Q: What chemical problem does this site pose?

A: The target, an archaeal RelE/ParE family toxin from a type II toxin-antitoxin system, presents hydrophobic side chains among charged ones, beside exposed backbone. A binder has to cover the greasy surface without leaving buried polar groups unpaired.

Q: Here is the target: MLFILKFGKKFDKEFEKIDKSISSQIIKKLTRLKENPESVGKPLSHTKPTLWEFKAEVYRVFYIVQENAKEIWILSVKHKDECDDYIRRGYSKDITEF

And here is the starting design, an 85-residue minibinder: SPGGPPTPEQKAKLKPLDKFQAFVKKTVMALLKAGLAIQEILERGLGLPEDSPEIKALMAFFDAVEKFLDKADEYFARQRKEILQ

Structure prediction before any mutation:
């Protein structure tokens, strides 16, 4: 059974605003997540639930892997300069919409 | 002007290109989400196995979306280069 991607509302708005030259790299990695989330990104240390990220140039896409449901929750895409604040304070709220 | 930020004339040409590119990105995301909704119906609702012809057709759809995006990115890169020359 393949993973099903679920997208948070924040991600949708953020994706519209990102650098257009990077959009295909992000989408390609999203489609690869369906097959193997561990080959596309990496888990971040000391996060609970475990927060995953993949890189696309200066952007980072943050996601949660729900192995039991075979779902991947795509939470946010942030410029690298905004990542520390998101990891520390932002992602826990975004999870609640799933 | 060579090597500098875009001139006002170049910015005027880039603006509609950027708007069209944003529309293409939005359309590609909508296509991906439609495919994911169909995947949920076929696998979770109907219980079709991964090797069913319906799931194989869906995987081909995702591949086609990725290939379309490659072509779109090539187009926008060429148009942007032409404007900034």

How should I read the results?

A: The structures are computed, and each change in binding is a prediction rather than a measurement. Every candidate makes one replacement in the best design so far and is compared with it.

Q: In the binder's second helix, M59 rests against target L2. What does M59F do?

A: Predicted stability stays about the same. The ring also lies against L2, so its extra bulk seems to add little.

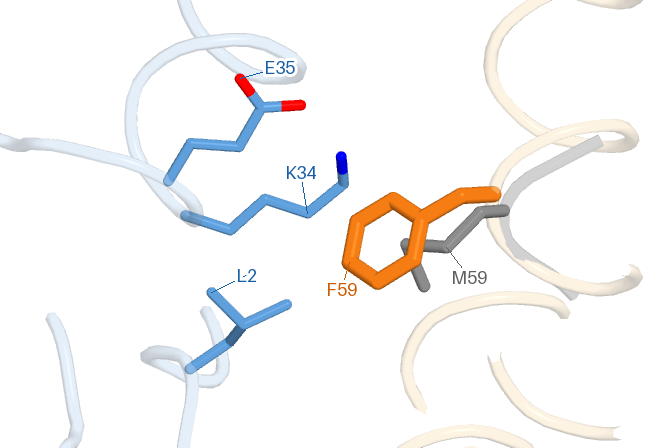
M59F near target L2, K34 and E35, with the old side chain gray, the new one orange and target residues blue. Dashes in these pictures mark polar contacts in a single prediction; the text follows the consensus of the predictions, so the two can differ.

Q: Along that helix, F62 lies against target K34. What about F62L?

A: The complex is predicted to be about as stable. Leucine only grazes K34, suggesting that close packing there is dispensable.

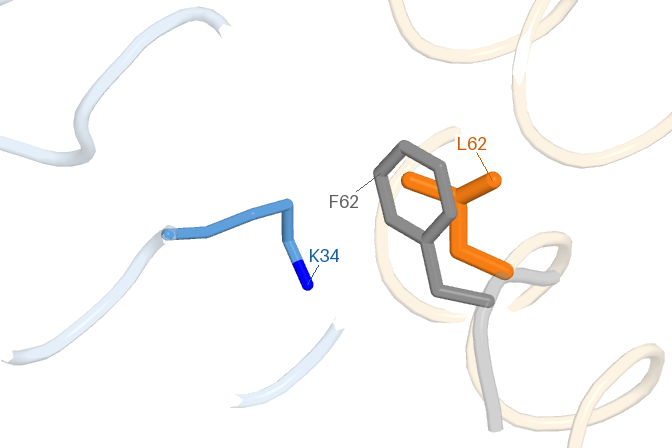
F62L beside target K34.

Q: In the binder's first helix, K33 contacts target F7 and forms a salt bridge with D12. And K33R?

A: No real change is predicted. Arginine keeps both interactions, probably because it too offers a long stem with a positive tip.

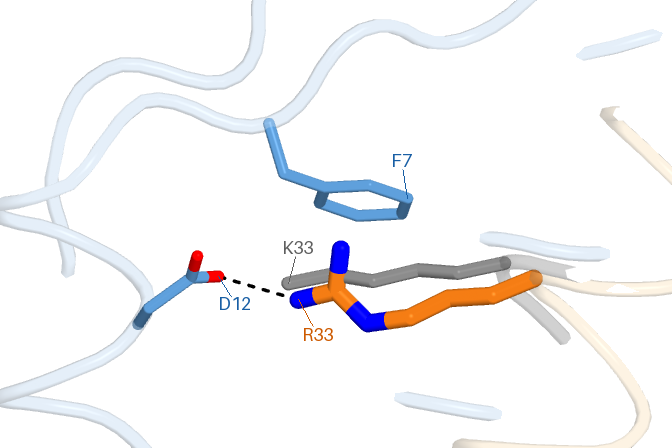
K33R with target F7 and D12.

Q: Binder V65, in the second helix, has no lasting contact with the target. How does V65L fare?

A: It is predicted to stabilize the complex and is carried forward. Leucine has no lasting contact either. Elsewhere, binder R44 gains a salt bridge with target E71, among other shifts, but the contacts offer no clear explanation. Leucine may favor the helix or fill out the binder's own packing.

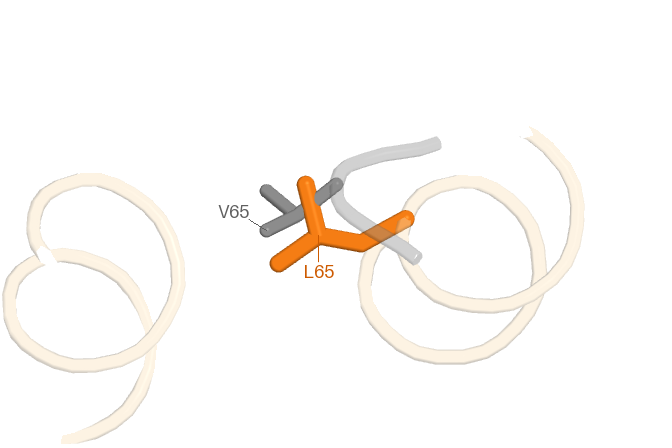
V65L, with no target residue close enough to draw.

Q: Binder Q39, in the first helix, hydrogen-bonds to the backbone of target F3 and touches I4. What follows from Q39I?

A: It is predicted to destabilize the complex greatly, so Q39 stays. Isoleucine leans on target K34 instead. Its side chain cannot form hydrogen bonds, which likely leaves the F3 backbone without a partner.

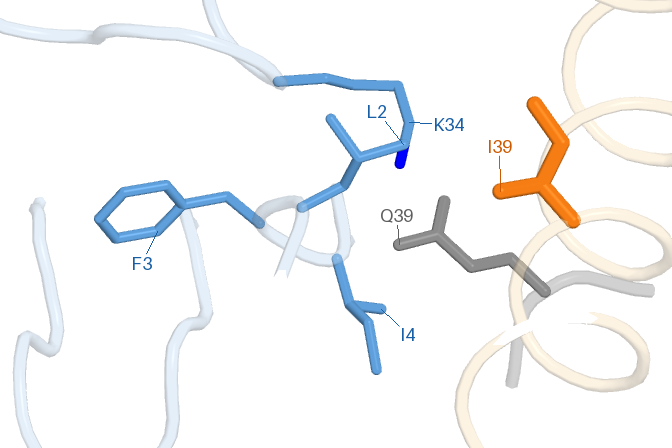
Q39I among target L2, F3, I4 and K34.

Q: In the binder's second helix, D73 hydrogen-bonds to target S24 and pairs with K28. What about D73Q?

A: The prediction is essentially unchanged. Glutamine merely brushes target S21, S24 and Q25. The lost interactions may be worth little, or new contacts from binder K25 to target F15 and I18 may compensate.

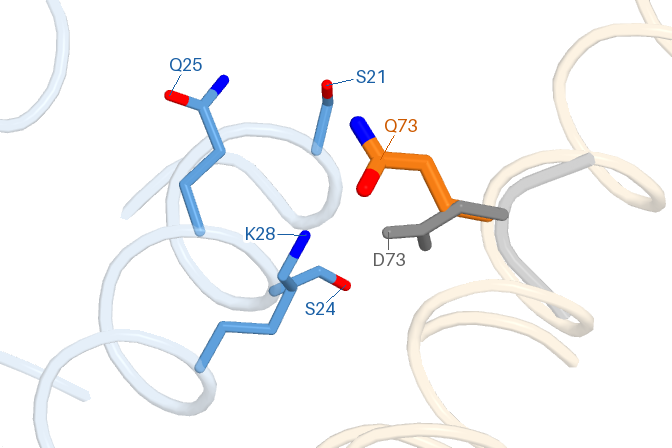
D73Q with target S21, S24, Q25 and K28.

Q: On the same helix, E66 skims target K28, T31 and R32. What does reversing its charge with E66K do?

A: It is predicted to leave stability much as it is. Lysine meets target T31 and forms a salt bridge with E35. With both charges nearby, this surface can apparently accommodate either sign.

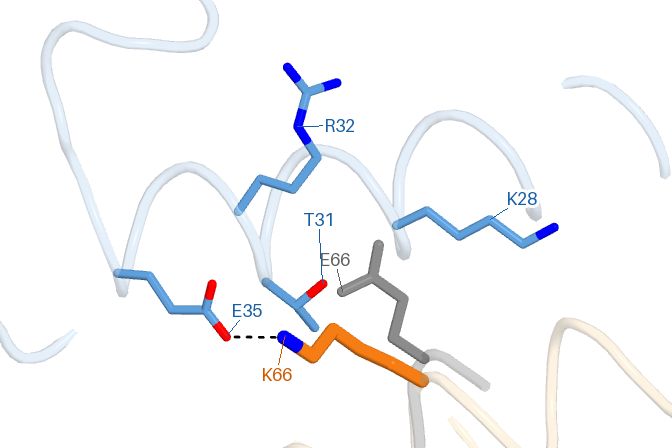
E66K with target K28, T31, R32 and E35.

Q: Nearby, binder D63 makes no consistent target contact. And D63R?

A: This candidate is predicted to stabilize the complex and becomes the best design so far. Arginine only just reaches target E35, while binder L36 gains contact with target I4, binder Q39 hydrogen-bonds to target K34, and binder E43 to the backbone of target L2. A positive charge in place of a negative one near E35 may help. Those three other contacts also appear with E66K, so they seem insufficient alone.

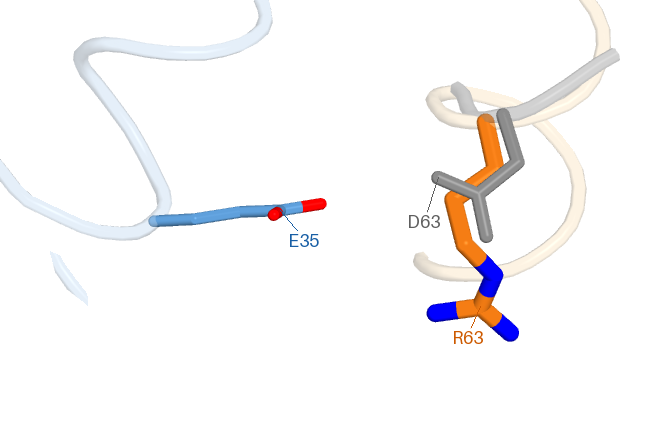
D63R near target E35.

Q: Binder F62 still sits against target K34. What happens with F62Y?

A: Computed stability hardly moves. Tyrosine keeps that contact, and its hydroxyl seems to offer nothing useful.

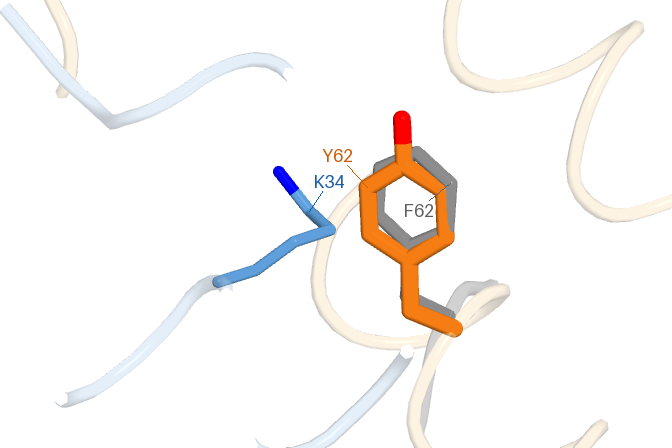
F62Y beside target K34.

Q: Binder E66 now forms a salt bridge with target R32. What about E66A?

A: The replacement is predicted to be roughly neutral. Alanine loses the bridge and lightly touches target T31. As with E66K, the original charge appears optional, perhaps because water competes for such pairs.

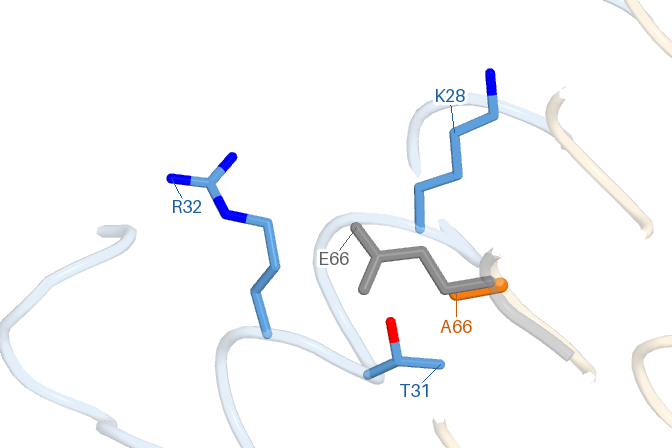
E66A with target K28, T31 and R32.

Q: In the binder's first helix, K25 now rests on target S24. How does K25I fare?

A: Isoleucine is predicted to stabilize the complex, and it joins V65L and D63R. It contacts target F15 as well as S24. A nonpolar side chain probably suits that aromatic ring better, and avoids the cost of drawing a charge partly out of water.

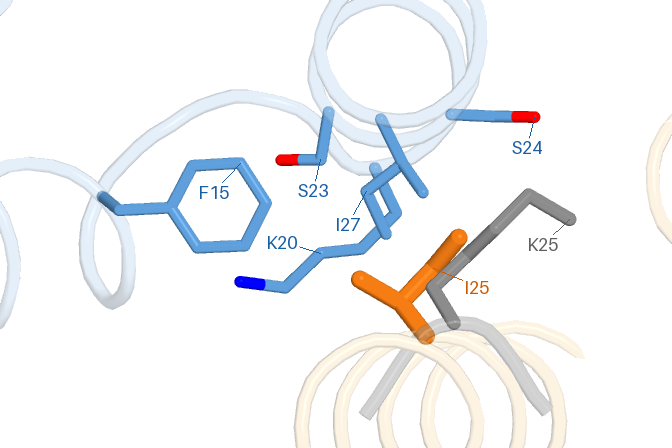
K25I among target F15, K20, S23, S24 and I27.

Q: One turn along, binder V28 meets target I27. What does V28A do?

A: Little difference in stability is expected. Alanine scarcely reaches I27, but binder M29 and L69 also cover that residue, which may explain the tolerance.

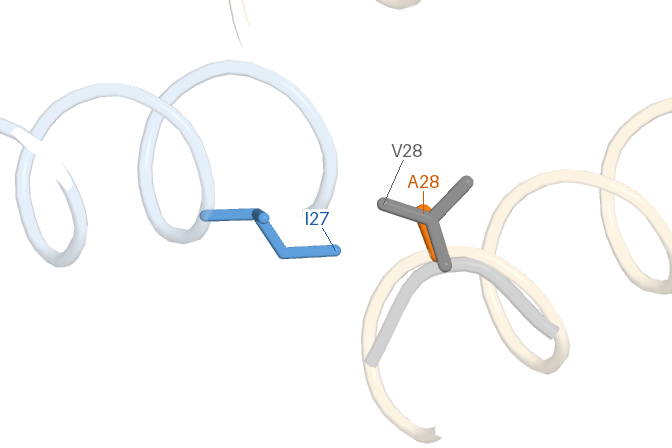
V28A beside target I27.

Q: Binder L32, within the first helix, nestles against target L30. And L32P?

A: Proline is predicted to destabilize the complex severely, so L32 is retained. The L30 contact gives way to a faint one with target I27, and binder I25 loses target F15. Proline lacks the backbone NH that a helix needs, so distortion likely compounds the lost packing.

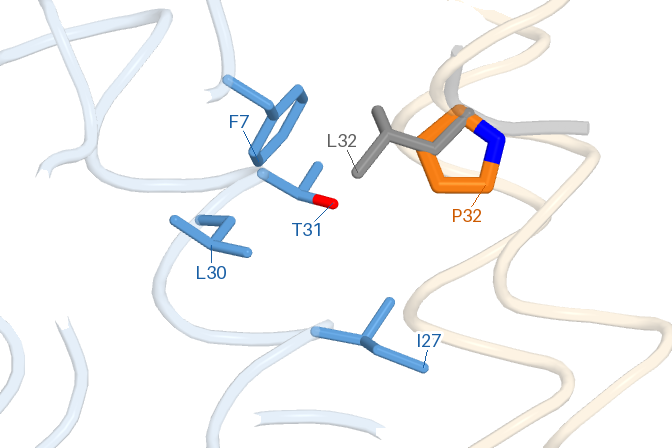
L32P among target F7, I27, L30 and T31.

Q: On the next turn, binder L36 contacts target L5, F7 and K34. What about L36I?

A: The two designs are predicted to be similarly stable. Isoleucine gives up K34 but keeps L5 and F7, presumably the contacts that matter more to a hydrophobic side chain.

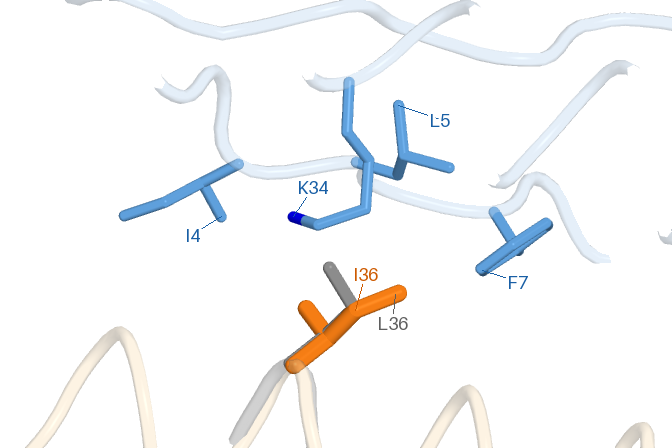
L36I with target I4, L5, F7 and K34.

Q: In the binder's second helix, D70 forms a salt bridge with target K28. What follows from D70E?

A: Predicted stability holds about level. The longer glutamate makes only glancing contact with target K28 and R32, hinting that the bridge contributes little.

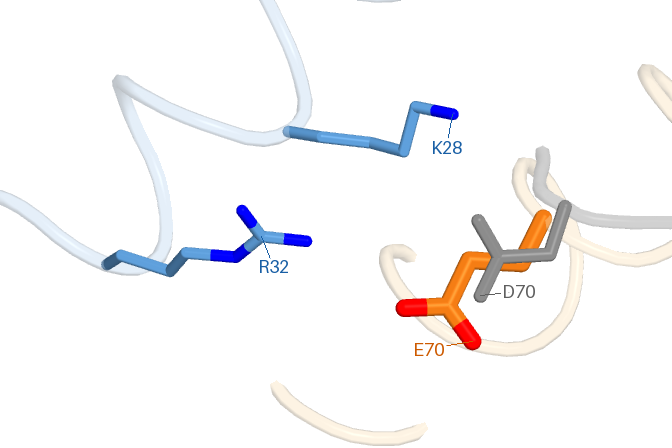
D70E near target K28 and R32.

Q: And D70Y, which removes the charge that pairs with target K28?

A: Again, no appreciable change is predicted. Tyrosine lies against K28, so packing may stand in for a modest ionic attraction.

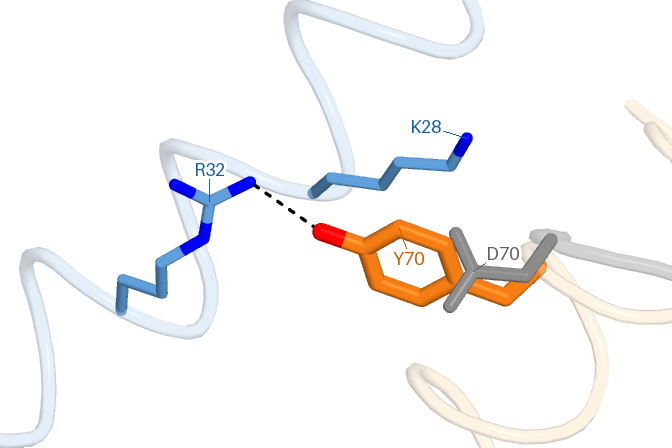
D70Y near target K28 and R32.

Q: Binder M59 still touches target L2. What does M59N do?

A: It is predicted neither to stabilize nor to destabilize the complex noticeably. The short, polar asparagine nearly loses L2. Together with M59F, this suggests that little depends on that contact.

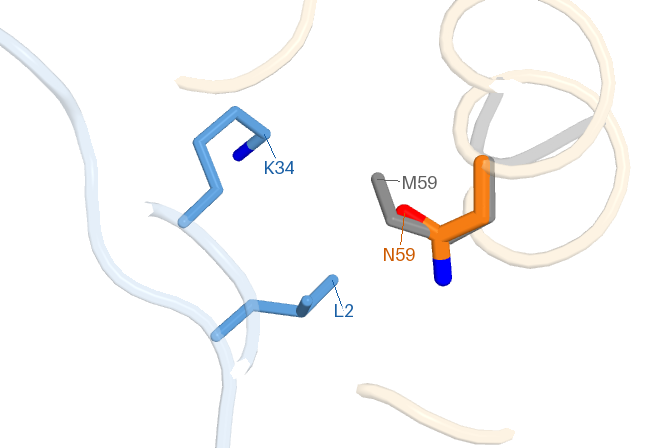
M59N near target L2 and K34.

Q: Which design is best overall?

A: The one carrying V65L, D63R and K25I, which together are predicted to stabilize the complex greatly relative to the start: SPGGPPTPEQKAKLKPLDKFQAFVIKTVMALLKAGLAIQEILERGLGLPEDSPEIKALMAFFRALEKFLDKADEYFARQRKEILQ

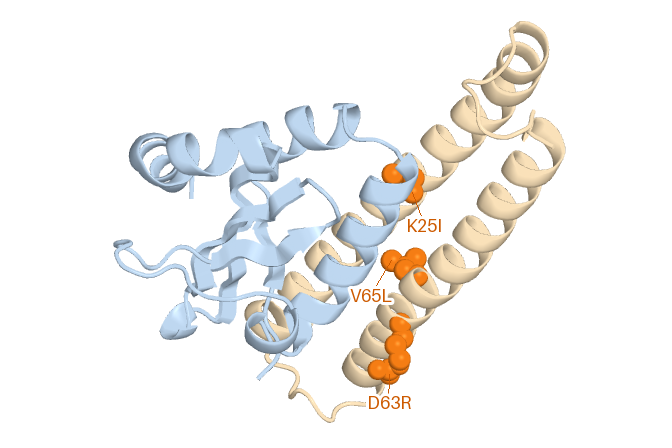
The final complex, with the target pale blue, the binder pale orange and side chains that differ from the start as orange spheres.

Q: So what does this target want from a binder?

A: The predictions favor an unbroken first helix with a nonpolar face: binder I25, M29, L32 and L36 cover target L5, F7, F11, F15, I27 and L30. Isoleucine is preferred over lysine at binder position 25 and also serves at 36. Beside that face, they favor a hydrogen-bonding side chain at 39 for the target's F3 backbone, while either lysine or arginine at 33 pairs with target D12. Binder E40, R44 and E50 add polar contacts, though they, like M29, are not varied.

On the binder's second helix, the predictions favor leucine over valine at 65 and arginine over aspartate at 63, despite little direct contact. Positions 59, 62, 66, 70 and 73 tolerate the individual replacements tried, even when a salt bridge is lost. The things to avoid are proline within the first helix and a nonpolar side chain in place of Q39, where the target's backbone offers a hydrogen bond.